A patch of small and mid-sized nonpolar side chains, bordered by charged ones, poses a double problem: a binder must cover the greasy surface closely while giving the polar rim suitable partners. Here that patch belongs to the DNA topoisomerase IB N-terminal domain-containing protein of Enhygromyxa salina.

Target sequence: MSPKRSRESSHALLLRNDPQLAAACAGLRYVNAEEPGLGRRRHRRGFGYYDESGVHIETAQIKQRINALAIPPAWTNVWICADARGHVQATGYDDRGRKQYTNHSDWVAVRDRAKFPKLD

Starting minibinder, 72 residues: SEDEKIKALFQERKKVFILVIKLLAKTESKEEIREIMEILLEILRKNGGDSPKAKEEYEIVRKDIFEEIDNL

Predicted complex (target, then binder):
């Protein structure tokens, strides 16, 4: 007889066993932060953003998306998902050298609902 | 056409939902599956847009999904 499942919801089990399918349910792509992405470089007065080829990004729509992610200024080695539908939108390292993630809001919504059973 | 693209988006998401239903049916009750699908359908509704075609396709997918659960 298998042990009883813990207090995890069925969403939590799906997320753990098949995260690509869970992302697809939210209309997201499950991304690897090691795939090519956009970069951030500190300049004298703020930040510049660069595409996968190292070309400075001037496109207003792309800059608006990045600004909305609110990537902390203290993060270093910043990777930004080129795909607006990636489940992780940015990574970086905080001032203690810990890797940090900015998740897509729809991924957060799927993940958070897995923590709160329907009964409440 | 734009309508064909909208329909294809909703039908592709329905295929994903049916796979999820079949996986959940191995361990979860119909009521639990309905609760999970309500959450995923709401995300689809938000993502699919507010055009009349999108609303039509959403309702088709919603109906088909709950029929799938009922037939488990």
């Amino acid at each position: 007889m298998s042990p009883k499942r813990s207090r995890e919801s069925s969403h939590a089990l799906l997320l753990r066993n098949d995260p690509q399918l869970a992302a697809a349910c939210a209309g997201l792509r499950y991304v690897n932060a090691e795939e090519p992405g956009l970069g951030r470089r500190r300049h004298r007065r703020g930040f510049g953003y660069y595409d996968e080829s190292g070309v400075h990004i001037e496109t207003a729509q792309i800059k608006q998306r990045i600004n909305a992610l609110a990537i902390p200024p203290a993060w270093t080695n910043v990777w930004i998902c080129a795909d607006a539908r990636g489940h992780v939108q940015a990574t970086g390292y905080d001032d203690r050298g810990r890797k940090q993630y900015t998740n897509h809001s729809d991924w957060v919504a799927v993940r958070d609902r897995a923590k709160f059973p329907k009964l409440d | 056409s734009e309508d064909e693209k909208i329909k294809a988006l909703f039908q592709e998401r329905k295929k994903v939902f049916i796979l999820v239903i079949k996986l959940l049916a191995k361990t979860e009750s119909k009521e639990e599956i309905r609760e999970i699908m309500e959450i995923l359908l709401e995300i689809l509704r938000k993502n699919g847009g507010d055009s009349p075609k999108a609303k039509e396709e959403y309702e088709i997918v919603r109906k088909d999904i709950f029929e799938e659960i009922d037939n488990l």

All structures and binding outcomes here are computer predictions, not measurements.

At the start, binder helix 1 gathers R13, V16, F17 and V20 around target C25. Helix 2 lays I36, I39, L40 and I43 on the target, while its K46 and N47 meet target D106. Each mutant is compared with the parent sequence, the best binder so far, which stays unchanged unless a mutant improves on it.

For binding, is F to V at position 17, with K to L at position 46, an upgrade or a downgrade?

Result: A large predicted downgrade. In the parent sequence, F17 rests on target C25 and K46 forms a salt bridge with target D106. The mutant shrinks one side chain and removes the other's charge, and it cannot be placed reliably on the target. Either mutation could be responsible.

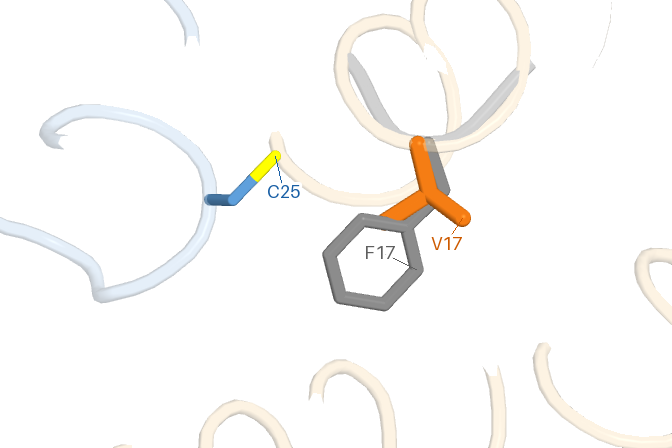
F to V at position 17 near target C25, overlaid on the parent pose, with the old side chain gray, the new one orange and the target blue. In every panel, a dashed line is a polar contact in that particular model; the text counts only contacts that most of the models share.

Might I to M at position 36, with M to F at position 37, be expected to weaken binding?

Result: No; binding should be far better, and both mutations enter the parent sequence. Binder I36 lies against target S10 and H11, whereas M36 only grazes H11. Position 37 has no consistent target contact before or after, so the contacts do not explain the gain.

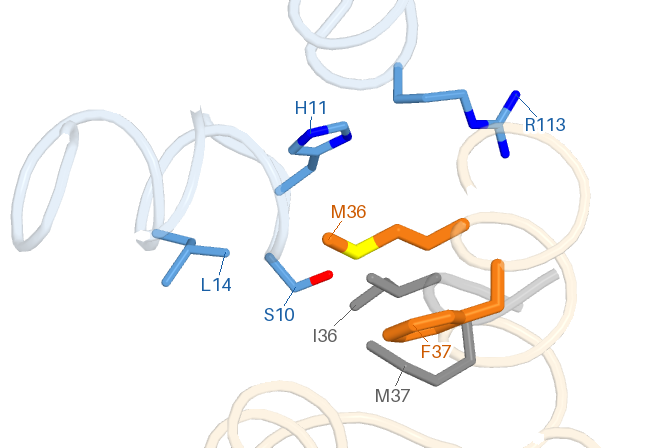
I to M at position 36 and M to F at position 37, with target S10, H11, L14 and R113.

What is the likely effect of M to A at position 36, with I to R at position 43?

Result: Likely a large loss in binding. Binder M36 brushes target H11 and I43 sits against target A26 and D106, but the mutant has no dependable pose. Arginine may be too long and polar for that spot despite the nearby acid, though the alanine could also be to blame.

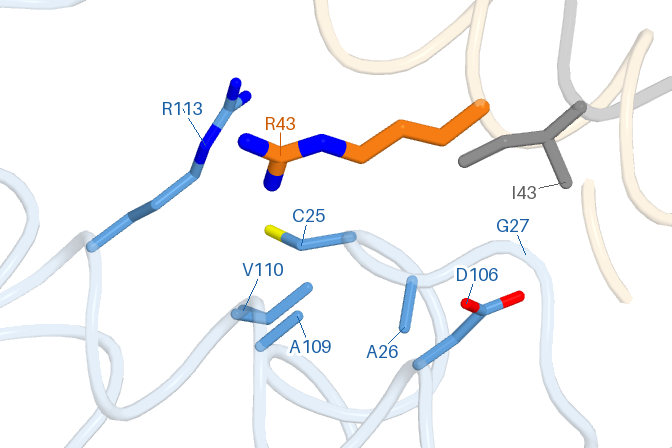
I to R at position 43, with target A26, D106 and their neighbours.

Should T to Y at position 27, with M to I at position 36, go into affinity maturation?

Result: No; the pair is predicted to undermine binding severely. Binder position 27 makes no lasting contact either way, and position 36 loses its light touch on target H11. This hints that methionine matters there, but the tyrosine confounds the comparison.

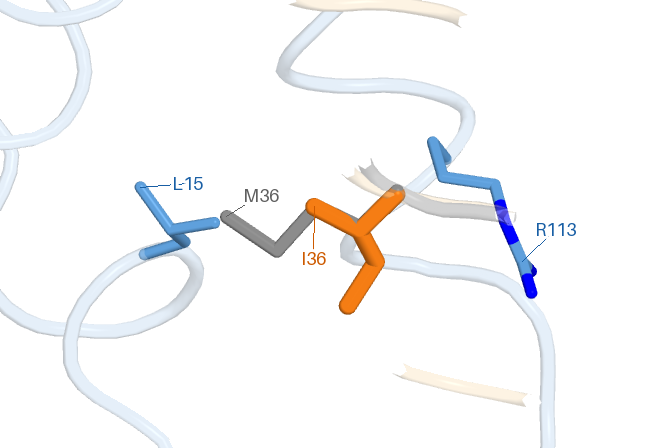
M to I at position 36, with the parent binder overlaid on the new pose beside target L15 and R113.

Is R to V at position 13 a favourable change for binding?

Result: No, it is predicted to be highly unfavourable. Binder R13 leans on target C25 and hydrogen-bonds to its backbone. Valine has neither the reach nor a side-chain donor, which may be why no convincing complex emerges.

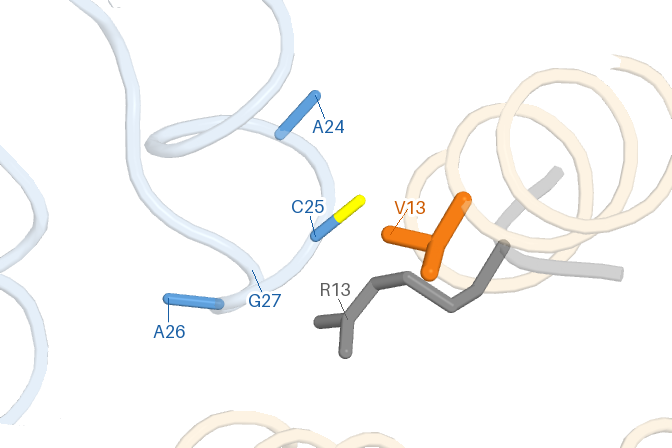
R to V at position 13, with target A24, C25, A26 and G27.

Before L to F at position 40 goes on the order sheet, does it hurt binding?

Result: No, it is predicted to help, and F40 joins the parent sequence. Binder L40 touches only target C25, while F40 also reaches target L14 and V110, so the ring probably fills this nonpolar space better. The pose shifts, and binder E28 and E32 gain salt bridges to target K118.

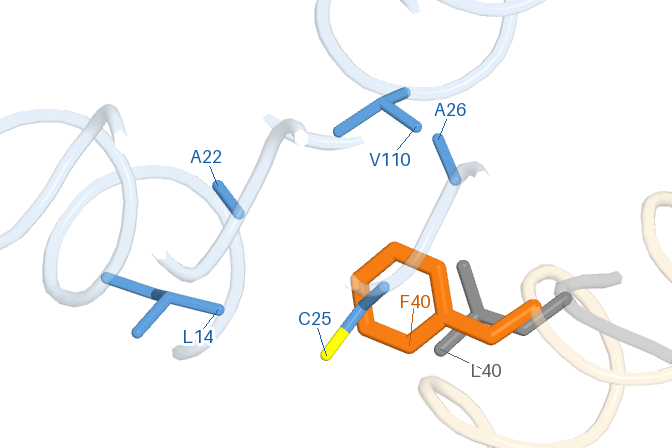
L to F at position 40, with target L14, A22, C25, A26 and V110.

Is F to W at position 17, with I to D at position 39, an upgrade or a downgrade?

Result: A steep downgrade in predicted binding. Binder F17 covers target C25 and I39 lies against target H11 and R113, whereas the mutant's placement is uncertain. Tryptophan may crowd the site, or aspartate may give up packing that a nearby positive charge cannot repay.

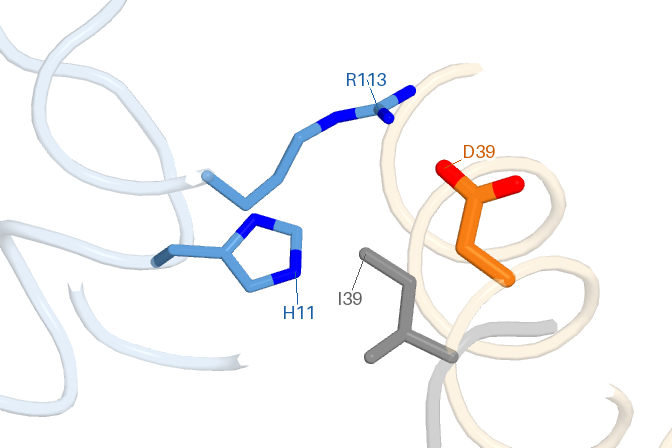
I to D at position 39, overlaid on the parent pose, with target H11 and R113.

Might K to F at position 46 make the design bind more poorly?

Result: Yes, poorer binding is expected. The salt bridge to target D106 disappears and the ring finds no steady partner, suggesting that this position benefits from positive charge. The binder's salt bridges to target K118 also go.

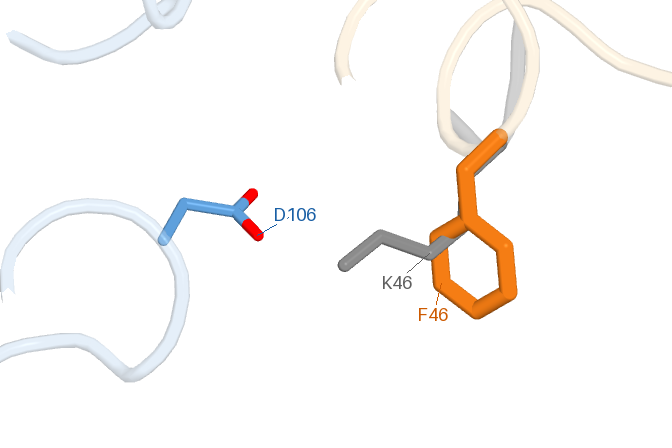
K to F at position 46, with target D106.

What is the likely effect of E to R at position 28?

Result: Likely a loss in binding. In the binder's loop, E28 hydrogen-bonds to target S10 and pairs with target K118. R28 instead bonds to the backbone of target E8 and lies close to target R7. Repulsion between the arginines may contribute, as may the loss of salt bridges from binder E32 and E35.

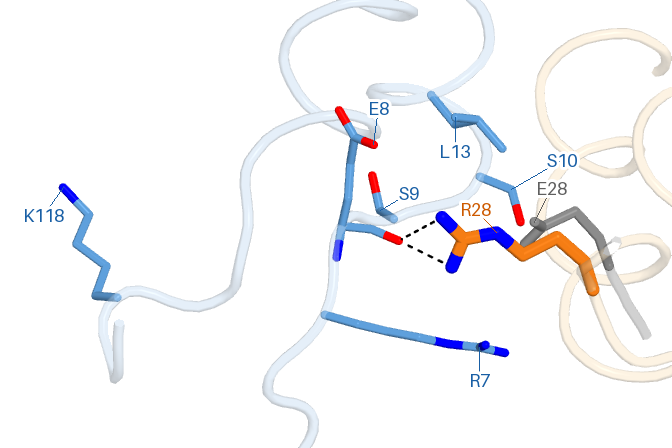
E to R at position 28, with target residues including R7, E8, S10 and K118.

Should V to A at position 16, with E to M at position 35, go into affinity maturation?

Result: Optional; predicted binding is about the same. Binder A16 still meets target A24, while M35 gives up the salt bridge to target R113. That bridge seems dispensable, unless the two mutations offset each other.

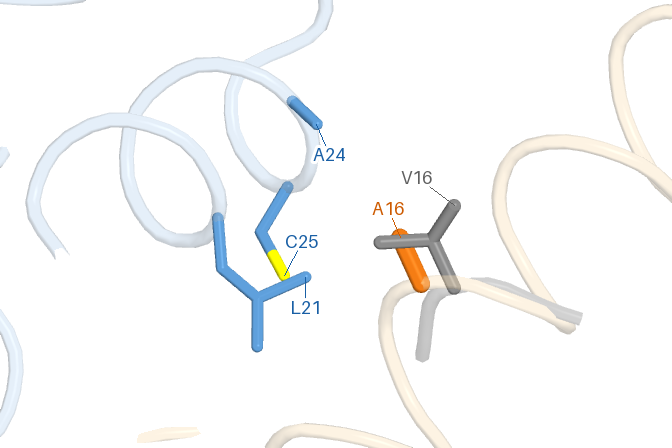
V to A at position 16, with target L21, A24 and C25.

Could you say whether K to R at position 46 is favourable for binding?

Result: Neutral in the prediction, neither favourable nor harmful. Arginine keeps the salt bridge to target D106, so the charge appears to matter more than which side chain carries it.

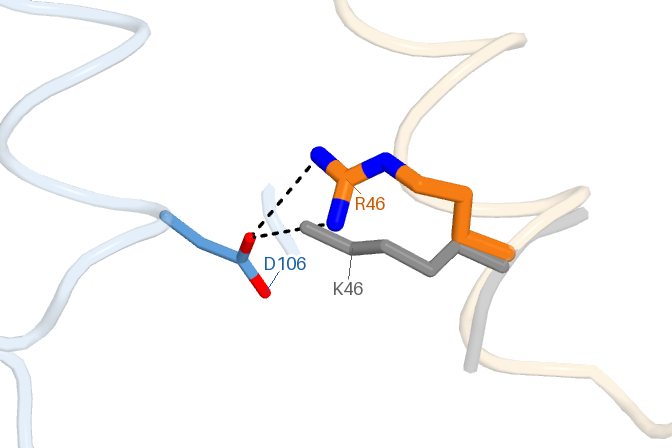
K to R at position 46, with target D106.

Before L to F at position 19 and F to L at position 40 are ordered together, do they hurt binding?

Result: Yes, predicted binding suffers. Binder F19 presses on target L21 more fully than leucine does, but L40 keeps only target C25, losing L14 and V110. Given the earlier single mutation at position 40, removing that ring is the likelier cause.

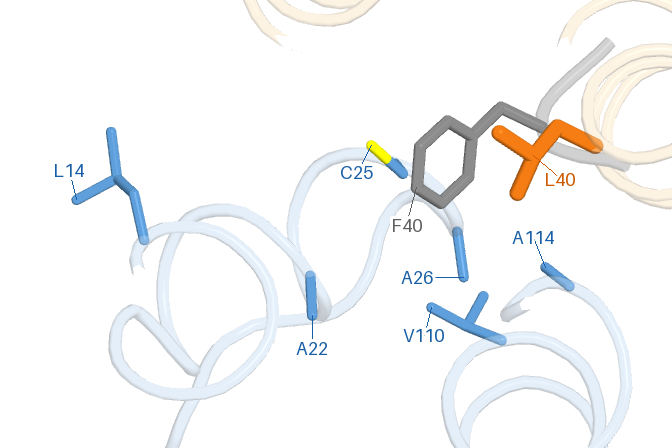
F to L at position 40, with target L14, C25, V110 and nearby alanines.

Is V to I at position 20 an upgrade or a downgrade?

Result: A large downgrade in computed binding. Binder V20 touches target L14, L21 and C25, and I20 loses L14 despite being larger. Salt bridges at the rim also rearrange. Isoleucine's shape may fit poorly, but these modest differences hardly explain so large a drop.

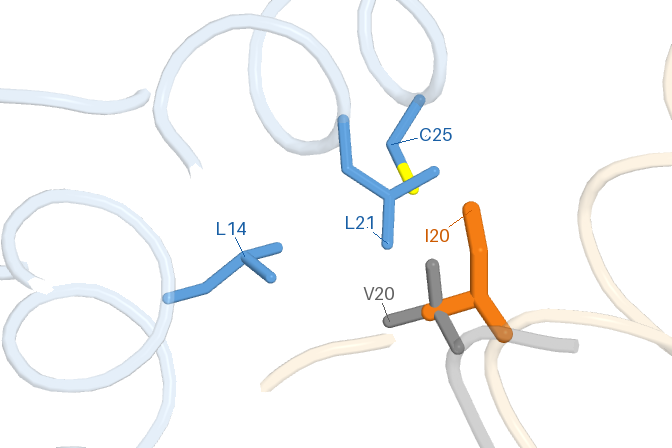
V to I at position 20, with target L14, L21 and C25.

Might F to M at position 17, with N to Q at position 47, be expected to weaken binding?

Result: No; binding should be similar. Binder M17 only skims target C25, where the ring makes fuller contact. Binder Q47 keeps the hydrogen bond to target D106 and adds one to the backbone of target A26, so a loss and a gain may cancel.

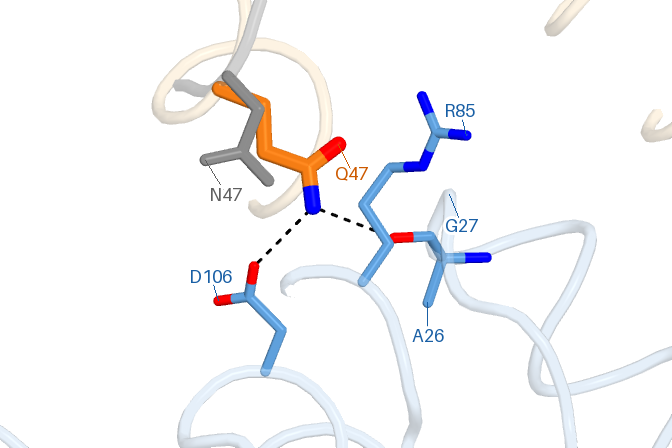
N to Q at position 47, with target A26, G27, R85 and D106.

What is the likely effect of K to R at position 5, with V to Y at position 20?

Result: Likely a gain in binding, and both mutations pass into the parent sequence. Binder Y20 keeps target L21 and C25, trades L14 for N17 and A22, and hydrogen-bonds to the N17 backbone. The pose shifts, with binder E28 leaving target S10 and K118 for target R16 and N17. Binder position 5 has no steady contact either way, so tyrosine is the more plausible contributor, though it is not tested alone.

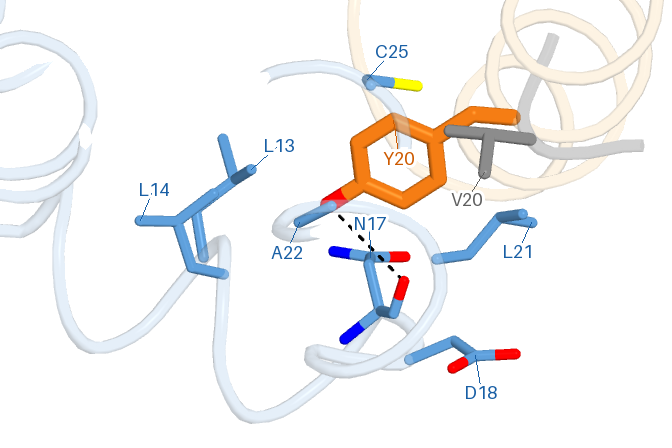
V to Y at position 20, with target residues including N17, L21, A22 and C25.

Should F to V at position 17, on its own, go into affinity maturation?

Result: No; it is predicted to undermine binding. Valine still touches target C25, but the pose moves and binder Y20 and L24 no longer nestle against target N17. The larger side chain may help hold helix 1 in place.

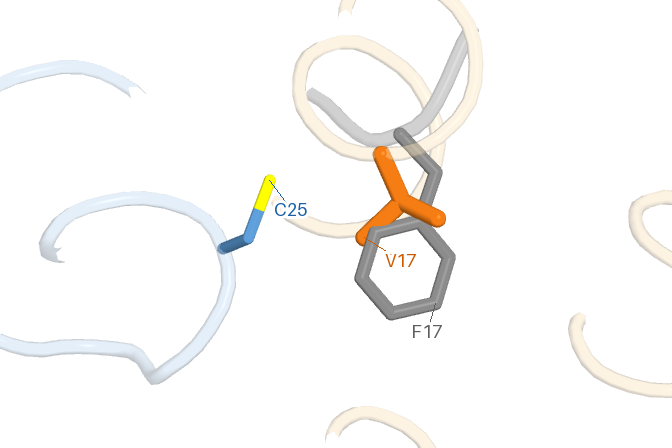
F to V at position 17, with target C25.

The best design overall carries K to R at position 5, V to Y at position 20, I to M at position 36, M to F at position 37 and L to F at position 40. It is predicted to bind far better than the start, with a confidently modelled interface.

Final sequence: SEDERIKALFQERKKVFILYIKLLAKTESKEEIREMFEIFLEILRKNGGDSPKAKEEYEIVRKDIFEEIDNL

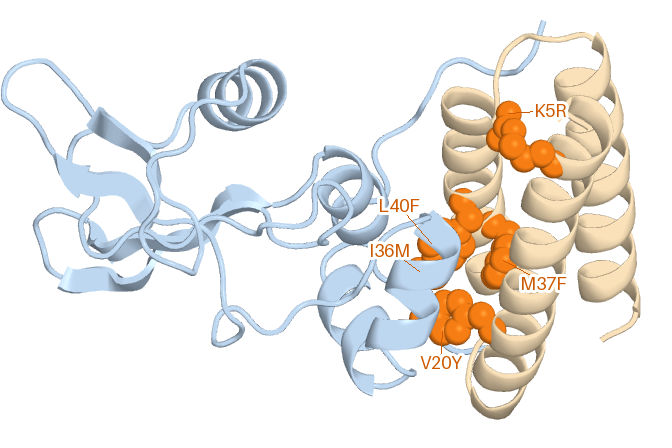
The whole final complex, with the target pale blue, the binder pale orange and side chains that differ from the start as orange spheres.

For this target, the predictions favour a binder that surrounds target C25 with aromatic side chains. F40 has the most direct support, with F17 and Y20 alongside it, and R13 is worth keeping at the edge. Binder M36 and F37, which help as a pair, end up against target L13 and L14 and against target C25 respectively. Nonpolar I39 and I43 complete the binder's contact face.

At the rim, the predictions favour lysine or arginine at binder position 46 and accept either amide at 47, both facing target D106, and they prefer glutamate to arginine at 28. They argue against valine at 13 or 17, isoleucine at 20 and phenylalanine at 46. Charges at 39 or 43 and replacements for M36 also look risky, although that evidence comes only from double mutants.